Target, the YdaS antitoxin from Burkholderiales: MDQFANTVIDRLGGTSAVARICECKPPSVHQWRTDGIPKPRLQFLRVAYPKAFEGLDHLKPAQPVAA

Starting antibody Fv: VH: QVQLPESGPRLVKPSETLSLTCSVSGESVSNSLSAWTWIRQHPGKGLEWIGNIFHKGVPVYSPSLKTRLTISIDTSKNQFYLRLNSATAADTAVYYCARIGGVGGPKDYDYYIMDVWGQGTTVTVSS VL: DIVMTQSPLSLPVTPGEPASISCRSSQSLLDYKGNNDLDWYLQKPGQSPQLLIYLASKRASGVPDRFSGSGSGTYFTLKISRVEAEDVGVYYCMQTVQPLYTFGQGTKVEIK

Here is the predicted structure of the unmutated complex.
């Protein structure tokens, strides 16, 4: 479960709304709730709908552990 | 096979608008899986990103150029454009357009790359 | 802005020998999914740039396996295991973690 993706999708009006915005199928967007928003879609959404991303800086990528 | 020839005036006078066209063939400029970009290269220097434009005509600009820069799409002509107002000699460069296409992912792309480039067009800003 | 700094800026090579180019970023290039958003391009003399490596380590289609990329966070390396004459040109790293995408200054690889 990707909390960042879920928050953005919900702020944009849910799975069907984001699918319409990105011109893709709703099951793909539903899967993003688990796998995260693909970078190509994320780059578009950040510039087209910047308000959906406000206050989310605390959601950072995991830091690698040295092998 | 996607192709991206650049075109426009090769000489621009200072204070005038630098205007370039990228003519896209082999793919629609409105494809939601692609984005389109302008890159420039000053004489004897490296590459500089200018900006992108996504489907639905949403642009992203380099902050250093943002106040003078417009990037736009015309879906009926299958073209996208660069307009840089108030040109100076510092805008002299080779200008490239490129497609930002996706790679990876089982159902959607995981990453964008600049996978197809135009041949470049030289623009000189001089009196 | 994320500043990308390449080293060396000029790299004379002998064909058949290995070559290595480094790229440092002023900020981490890890995206929120943990990928390193760092790409490598080659501009051969008189040509447009072409993609070599994306996501720090993945070879683009058609790129020979003598090219490899590695690194994480703020330090990345492009290696050519055995340089060929066709590998001359200027190599650029580029970050795509933020919309203000930036290139390194370039590394000119030439036959000595």
């Amino acid at each position: 479960m990707d909390q960042f993706a879920n928050t953005v999708i919900d702020r944009l009006g849910g799975t069907s709304a984001v699918a319409r915005i990105c011109e893709c199928k709703p099951p793909s967007v539903h899967q993003w709730r688990t796998d995260g928003i693909p970078k190509p879609r994320l780059q578009f959404l950040r510039v087209a709908y910047p308000k959906a991303f406000e206050g989310l800086d605390h959601l950072k990528p995991a830091q690698p552990v040295a092998a | 096979q996607v192709q991206l020839p650049e075109s426009g005036p090769r000489l621009v006078k200072p204070s005038e608008t630098l205007s370039l066209t990228c003519s896209v063939s082999g793919e629609s400029v409105s494809n939601s899986l692609s984005a389109w970009t302008w890159i420039r290269q000053h004489p004897g220097k490296g590459l500089e990103w200018i900006g992108n434009i996504f489907h639905k005509g949403v642009p992203v600009y380099s902050p250093s150029l943002k106040t003078r820069l417009t990037i736009s799409i015309d879906t009926s002509k299958n073209q996208f454009y660069l307009r840089l107002n108030s040109a100076t000699a510092a805008d002299t460069a080779v200008y490239y357009c490129a497609r930002i296409g996706g790679v990876g992912g089982p159902k959607d792309y995981d990453y964008y790359i600049m996978d197809v480039w135009g041949q470049g067009t030289t623009v000189t800003v001089s009196s | 802005d994320i500043v990308m700094t390449q080293s060396p800026l000029s790299l004379p090579v002998t064909p058949g020998e290995p070559a290595s180019i480094s790229c440092r970023s002023s900020q981490s290039l890890l995206d929120y999914k943990g990928n390193n958003d760092l790409d490598w391009y080659l501009q051969k003399p008189g040509q447009s740039p072409q993609l070599l490596i994306y996501l720090a380590s993945k070879r683009a289609s058609g790129v020979p396996d003598r090219f490899s990329g590695s690194g994480s966070g703020t330090y990345f390396t492009l290696k050519i295991s055995r340089v060929e004459a066709e590998d001359v040109g200027v190599y650029y790293c580029m970050q795509t973690v933020q919309p203000l995408y930036t290139f390194g200054q370039g590394t000119k690889v030439e036959i000595k």

The site combines helical target residues, including I21, K39 to F44 and V47, with loop residues such as E23 and G36 to P38. Antibody residues are marked heavy or light and numbered sequentially along each chain; unmarked residues are the target's. All structures and binding effects here are computed, not measured. Each design is compared with the reference, the best design so far.

## Light Y32F + T96I

Problem: Light Y32 lies against F4 and L42 and hydrogen-bonds to the I37 backbone, while light T96 hydrogen-bonds to K39. What does light Y32F + T96I do?

Solution: Predicted affinity falls sharply, and no reliable pose emerges. Both substitutions remove a hydroxyl, so lost hydrogen bonds are a plausible cause.

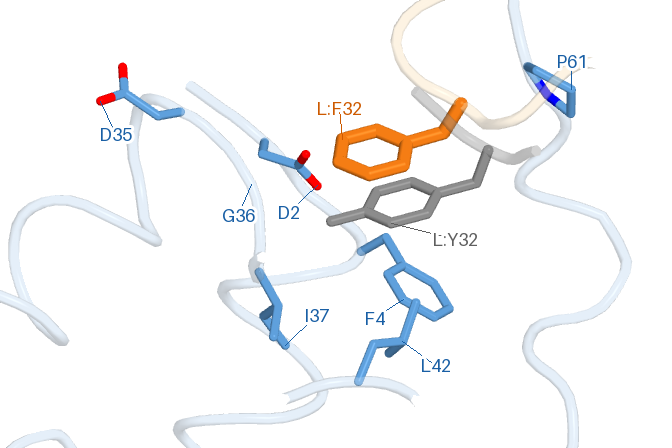
Light Y32F on the reference pose near F4, I37 and L42, with the old side chain gray, the new orange and the target blue. In every panel, a dashed line is a polar contact in that particular model; the text follows the consensus of the predictions, so the two can differ.

## Heavy F54R + light Y101T

Problem: Heavy F54 rests on Q43, F44 and V47, and light Y101 hydrogen-bonds to Q43. How does heavy F54R + light Y101T fare?

Solution: The predicted effect is strongly negative, with the pose left uncertain. Arginine probably suits this largely nonpolar patch poorly, though either substitution could be responsible.

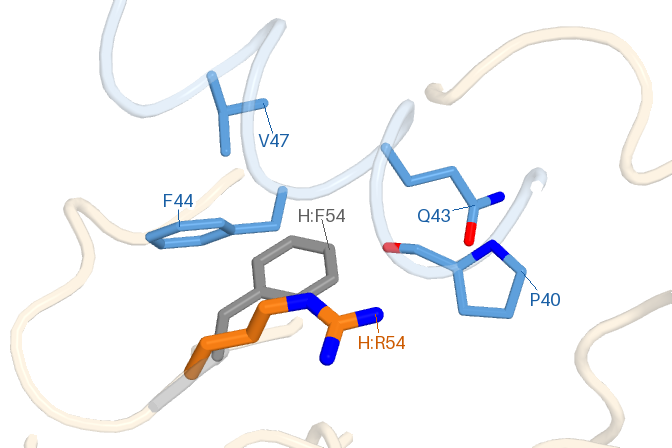
Heavy F54R on the reference pose, beside Q43, F44 and V47.

## Heavy S30T + Y112L

Problem: Heavy S30 grazes E23, and heavy Y112 sits against P40. What follows from heavy S30T + Y112L?

Solution: A large predicted gain makes this the reference. Heavy T30 remains peripheral, while heavy L112 reaches both P40 and Q43. Heavy S32 and L33 engage R41, although the heavy K56 salt bridge to E23 and the light Y101 bond to Q43 disappear. The smaller leucine may let the loops settle differently, but neither substitution is tested alone.

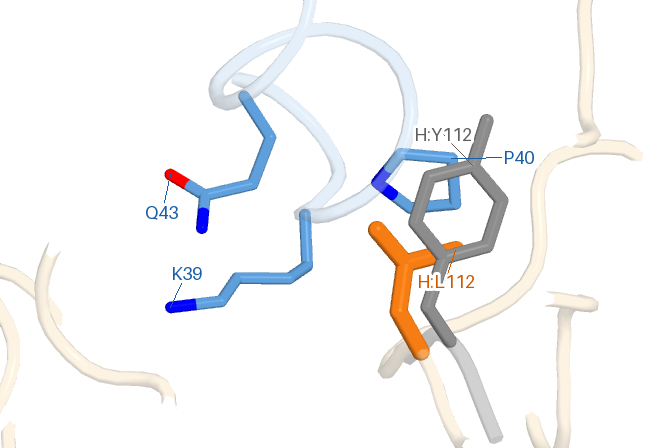
Heavy Y112L with K39, P40 and Q43.

## Heavy D108G

Problem: Heavy D108 touches P38 and forms a salt bridge with R41. What happens with heavy D108G?

Solution: The modelled interaction gets weaker. Glycine makes no lasting target contact, and losing the charge pair likely explains the cost.

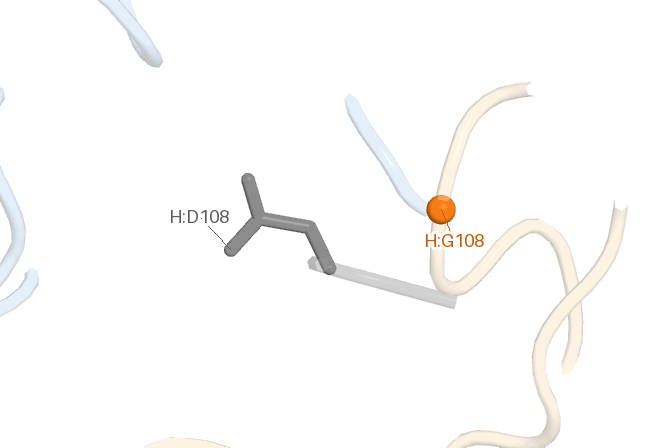
Heavy D108G, with the old binder laid onto the new pose and no target residue close enough to draw.

## Heavy L112E

Problem: Heavy L112 contacts P40 and Q43. How does an acid, heavy L112E, compare?

Solution: Predicted affinity rises, and this becomes the reference. The glutamate lies along K39 and P40, and light T96 gains a hydrogen bond to K39. Negative charge probably suits the nearby lysine, although no salt bridge appears.

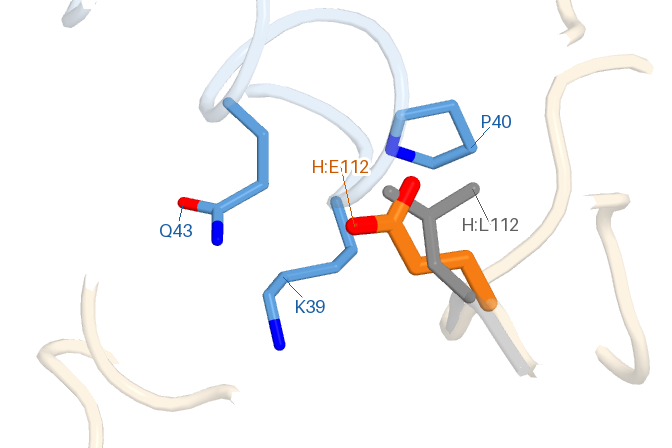
Heavy L112E with K39, P40 and Q43.

## Heavy F54L + V60F

Problem: Heavy F54 covers Q43, F44 and V47, and heavy V60 also meets V47. What comes of heavy F54L + V60F?

Solution: The result is a large predicted loss. Heavy F60 still touches V47, but heavy L54 misses Q43, and heavy S32 loses its hydrogen bonds to C22 and R41. The new ring apparently cannot replace the old one, or adds strain of its own.

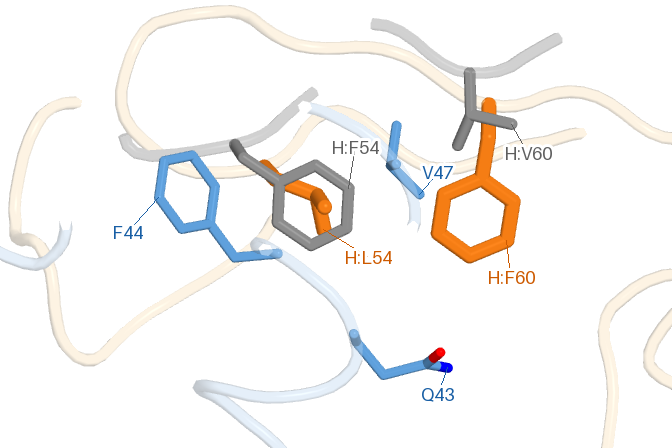
Heavy F54L + V60F with Q43, F44 and V47.

## Light Q98R

Problem: Light Q98 only brushes Q43. Does light Q98R change anything?

Solution: Predicted affinity holds about level, so the reference stays. The arginine approaches the similarly charged R46 and K60, while light P99 picks up Q43. Repulsion and new contact may offset each other.

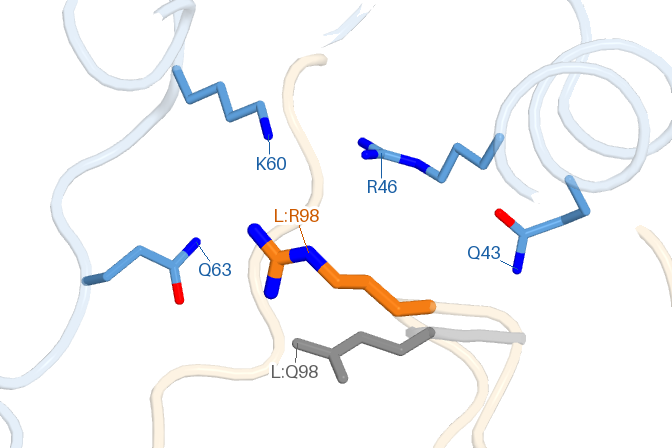
Light Q98R with Q43, R46 and K60.

## Heavy Y109W + light T96S

Problem: Heavy Y109 skims P38, K39 and P40. Light T96 bonds to K39 through its side chain, and to K39 and Q43 through its backbone. What does heavy Y109W + light T96S bring?

Solution: The predicted effect is roughly neutral, and neither substitution is kept. Tryptophan stays just as loosely engaged. Serine drops the Q43 bond but holds K39, presumably helped by keeping a hydroxyl.

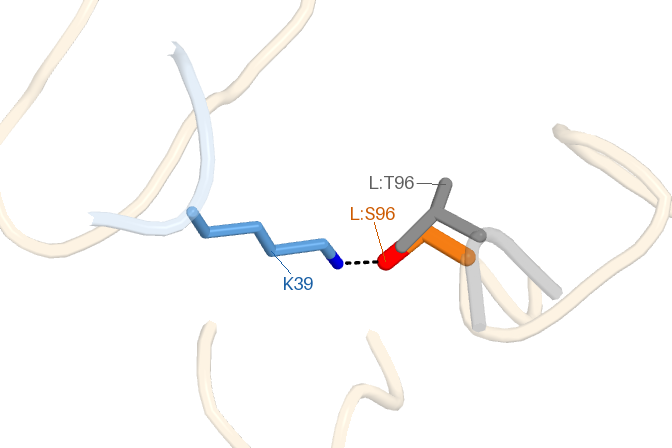
Light T96S beside K39.

## Heavy S32Q + light L30I

Problem: Heavy S32 touches E23 and hydrogen-bonds to R41 and the C22 backbone; light L30 has no stable target contact. Where does heavy S32Q + light L30I lead?

Solution: The predicted effect is negative, even though light I30 reaches K60 and Q63. Glutamine keeps a side-chain bond to R41 but gives up serine's other bonds, suggesting that a short residue fits better.

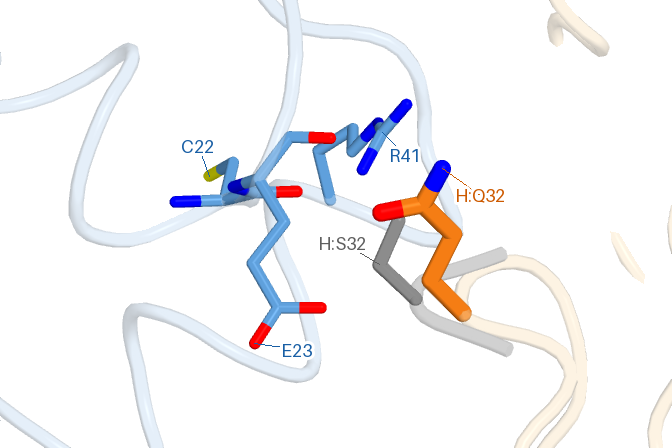
Heavy S32Q with C22, E23 and R41.

## Heavy S32Y + F54L

Problem: Heavy S32 links C22 and R41, while heavy F54 spans Q43, F44 and V47. What is the effect of heavy S32Y + F54L?

Solution: The modelled interaction gets much weaker. Tyrosine leans on R41 without serine's hydrogen bonds, and leucine retains only Q43. Either change could account for the drop.

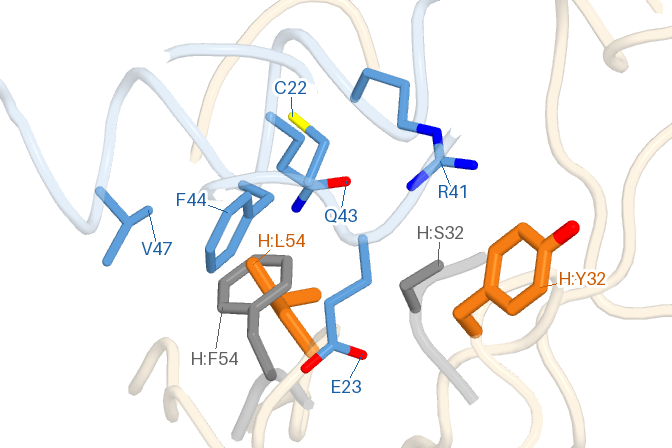
Heavy S32Y + F54L with C22, R41, Q43, F44 and V47.

## Heavy F54Y + light T96S

Problem: Heavy F54 lies across Q43, F44 and V47, and light T96 bonds to K39 and Q43. How does heavy F54Y + light T96S do?

Solution: This is a predicted gain, and both substitutions enter the reference. Each residue keeps its partners, so the contacts do not explain the improvement. The earlier neutral pairing of light T96S hints at a role for tyrosine without isolating it.

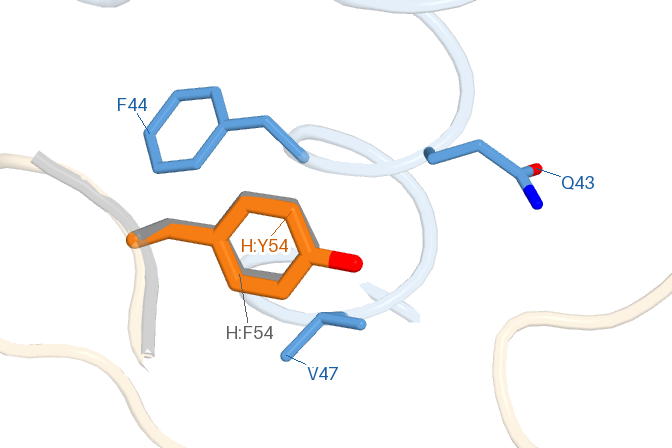
Heavy F54Y with Q43, F44 and V47.

## Heavy L33N + light S96A

Problem: Heavy L33 rests against R41, and light S96 bonds to K39 and Q43. What does heavy L33N + light S96A yield?

Solution: Predicted affinity falls. Asparagine hydrogen-bonds to R41, but heavy S32 loses a bond there, and alanine keeps only its backbone bond to K39. The missing hydroxyl may matter, as may leucine's lost packing.

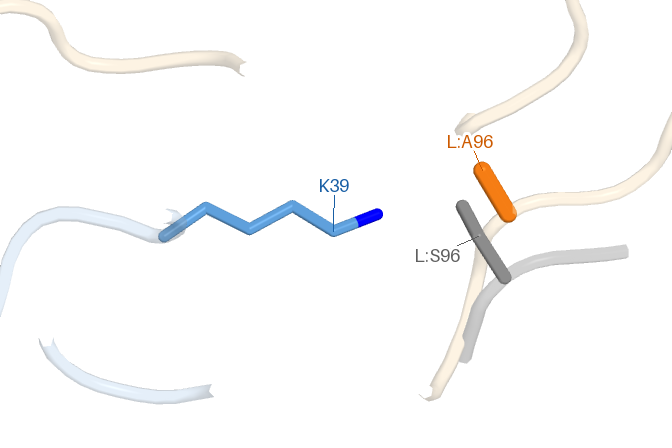
Light S96A beside K39.

## Light Y101L

Problem: Light Y101 now makes only glancing contact with Q43. What happens with light Y101L?

Solution: The modelled interaction is essentially unchanged, and the reference stands. Leucine makes no consistent target contact, while the light V97 backbone bonds to R46. The tyrosine seems to contribute little by this stage.

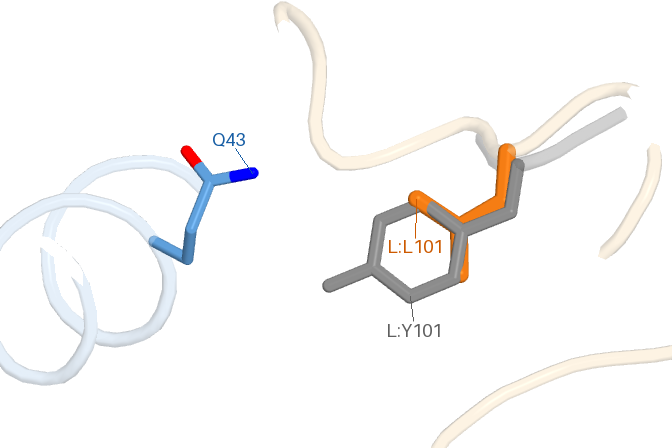
Light Y101L near Q43.

## Heavy Y109T

Problem: Heavy Y109 sits against P40 in this reference. How does the smaller heavy Y109T compare?

Solution: There is no clear predicted gain or loss, so tyrosine stays. Threonine trades the P40 contact for a hydrogen bond between its backbone and that of K39. Together with the tryptophan result, this suggests a tolerant position.

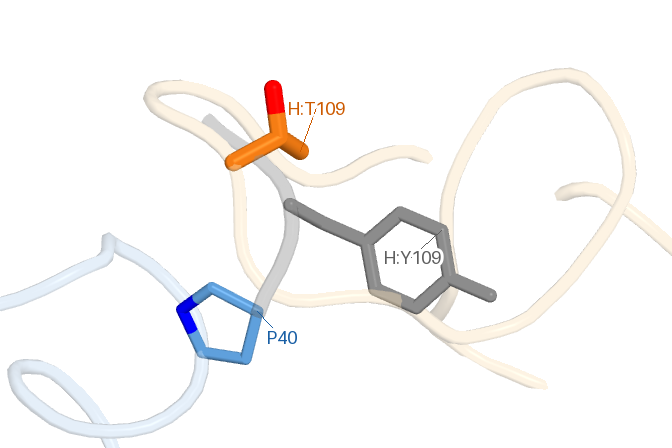
Heavy Y109T near P40.

## Heavy Y54L

Problem: Heavy Y54 contacts Q43, F44 and V47. What does heavy Y54L do on its own?

Solution: Predicted affinity drops steeply. Leucine keeps F44 and V47 but not Q43; heavy S32 also loses C22, and heavy K56 stops nestling against I21. As in the earlier leucine and arginine designs, a broad aromatic face seems to be what is missing.

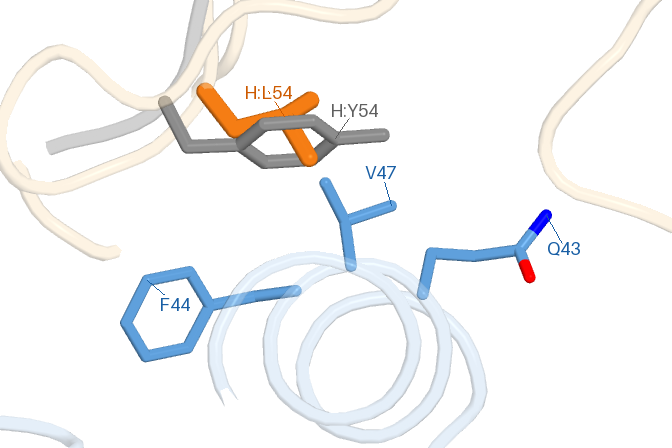
Heavy Y54L with Q43, F44 and V47.

## Heavy H55V

Problem: Heavy H55 hydrogen-bonds to the I21 backbone and lies against E23 and F44. What is the result of heavy H55V?

Solution: The predicted effect is strongly negative. Valine cannot make that side-chain bond and scarcely reaches E23 or F44. Heavy S32, L33 and K56 lose contacts too, so histidine probably helps position its neighbours.

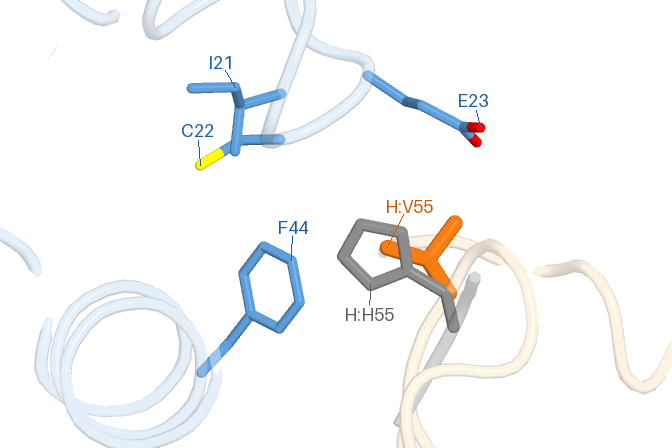
Heavy H55V with I21, C22, E23 and F44.

## What this target wants

The best design carries heavy S30T + F54Y + Y112E and light T96S. It has a confidently modelled interface and a large predicted gain over the start.

Final sequence: VH: QVQLPESGPRLVKPSETLSLTCSVSGESVTNSLSAWTWIRQHPGKGLEWIGNIYHKGVPVYSPSLKTRLTISIDTSKNQFYLRLNSATAADTAVYYCARIGGVGGPKDYDYEIMDVWGQGTTVTVSS VL: DIVMTQSPLSLPVTPGEPASISCRSSQSLLDYKGNNDLDWYLQKPGQSPQLLIYLASKRASGVPDRFSGSGSGTYFTLKISRVEAEDVGVYYCMQSVQPLYTFGQGTKVEIK

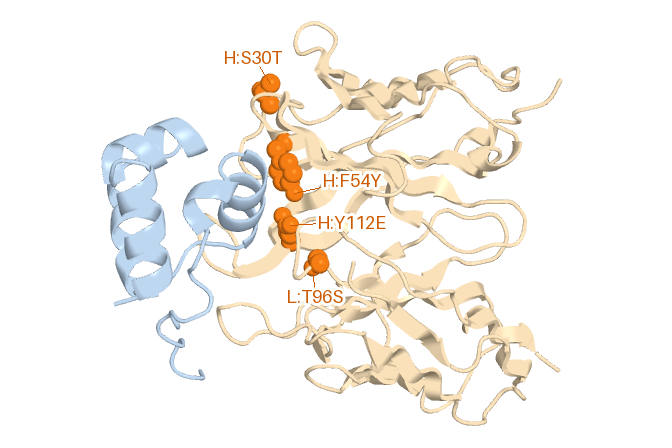
The final complex, with the target pale blue, the antibody pale orange and side chains that differ from the start as orange spheres.

The predictions favor an aromatic ring at heavy 54, tyrosine in the best design, over Q43, F44 and V47. Beside it, they favor histidine at heavy 55 to reach the I21 backbone. Around the basic residues they prefer acids: aspartate at heavy 108 for R41, and glutamate at heavy 112 near K39, which also forms a salt bridge with light D37.

With less certainty, since the evidence comes from paired substitutions, they favor serine at heavy 32, leucine at heavy 33, a small hydroxyl side chain at light 96 and tyrosine at light 32. Heavy 109, light 98 and light 101 appear tolerant in the later references. The changes to avoid are removing the ring at heavy 54 or 55, deleting the acid at heavy 108, enlarging heavy 32, and stripping the hydroxyls that bond to I37 and K39.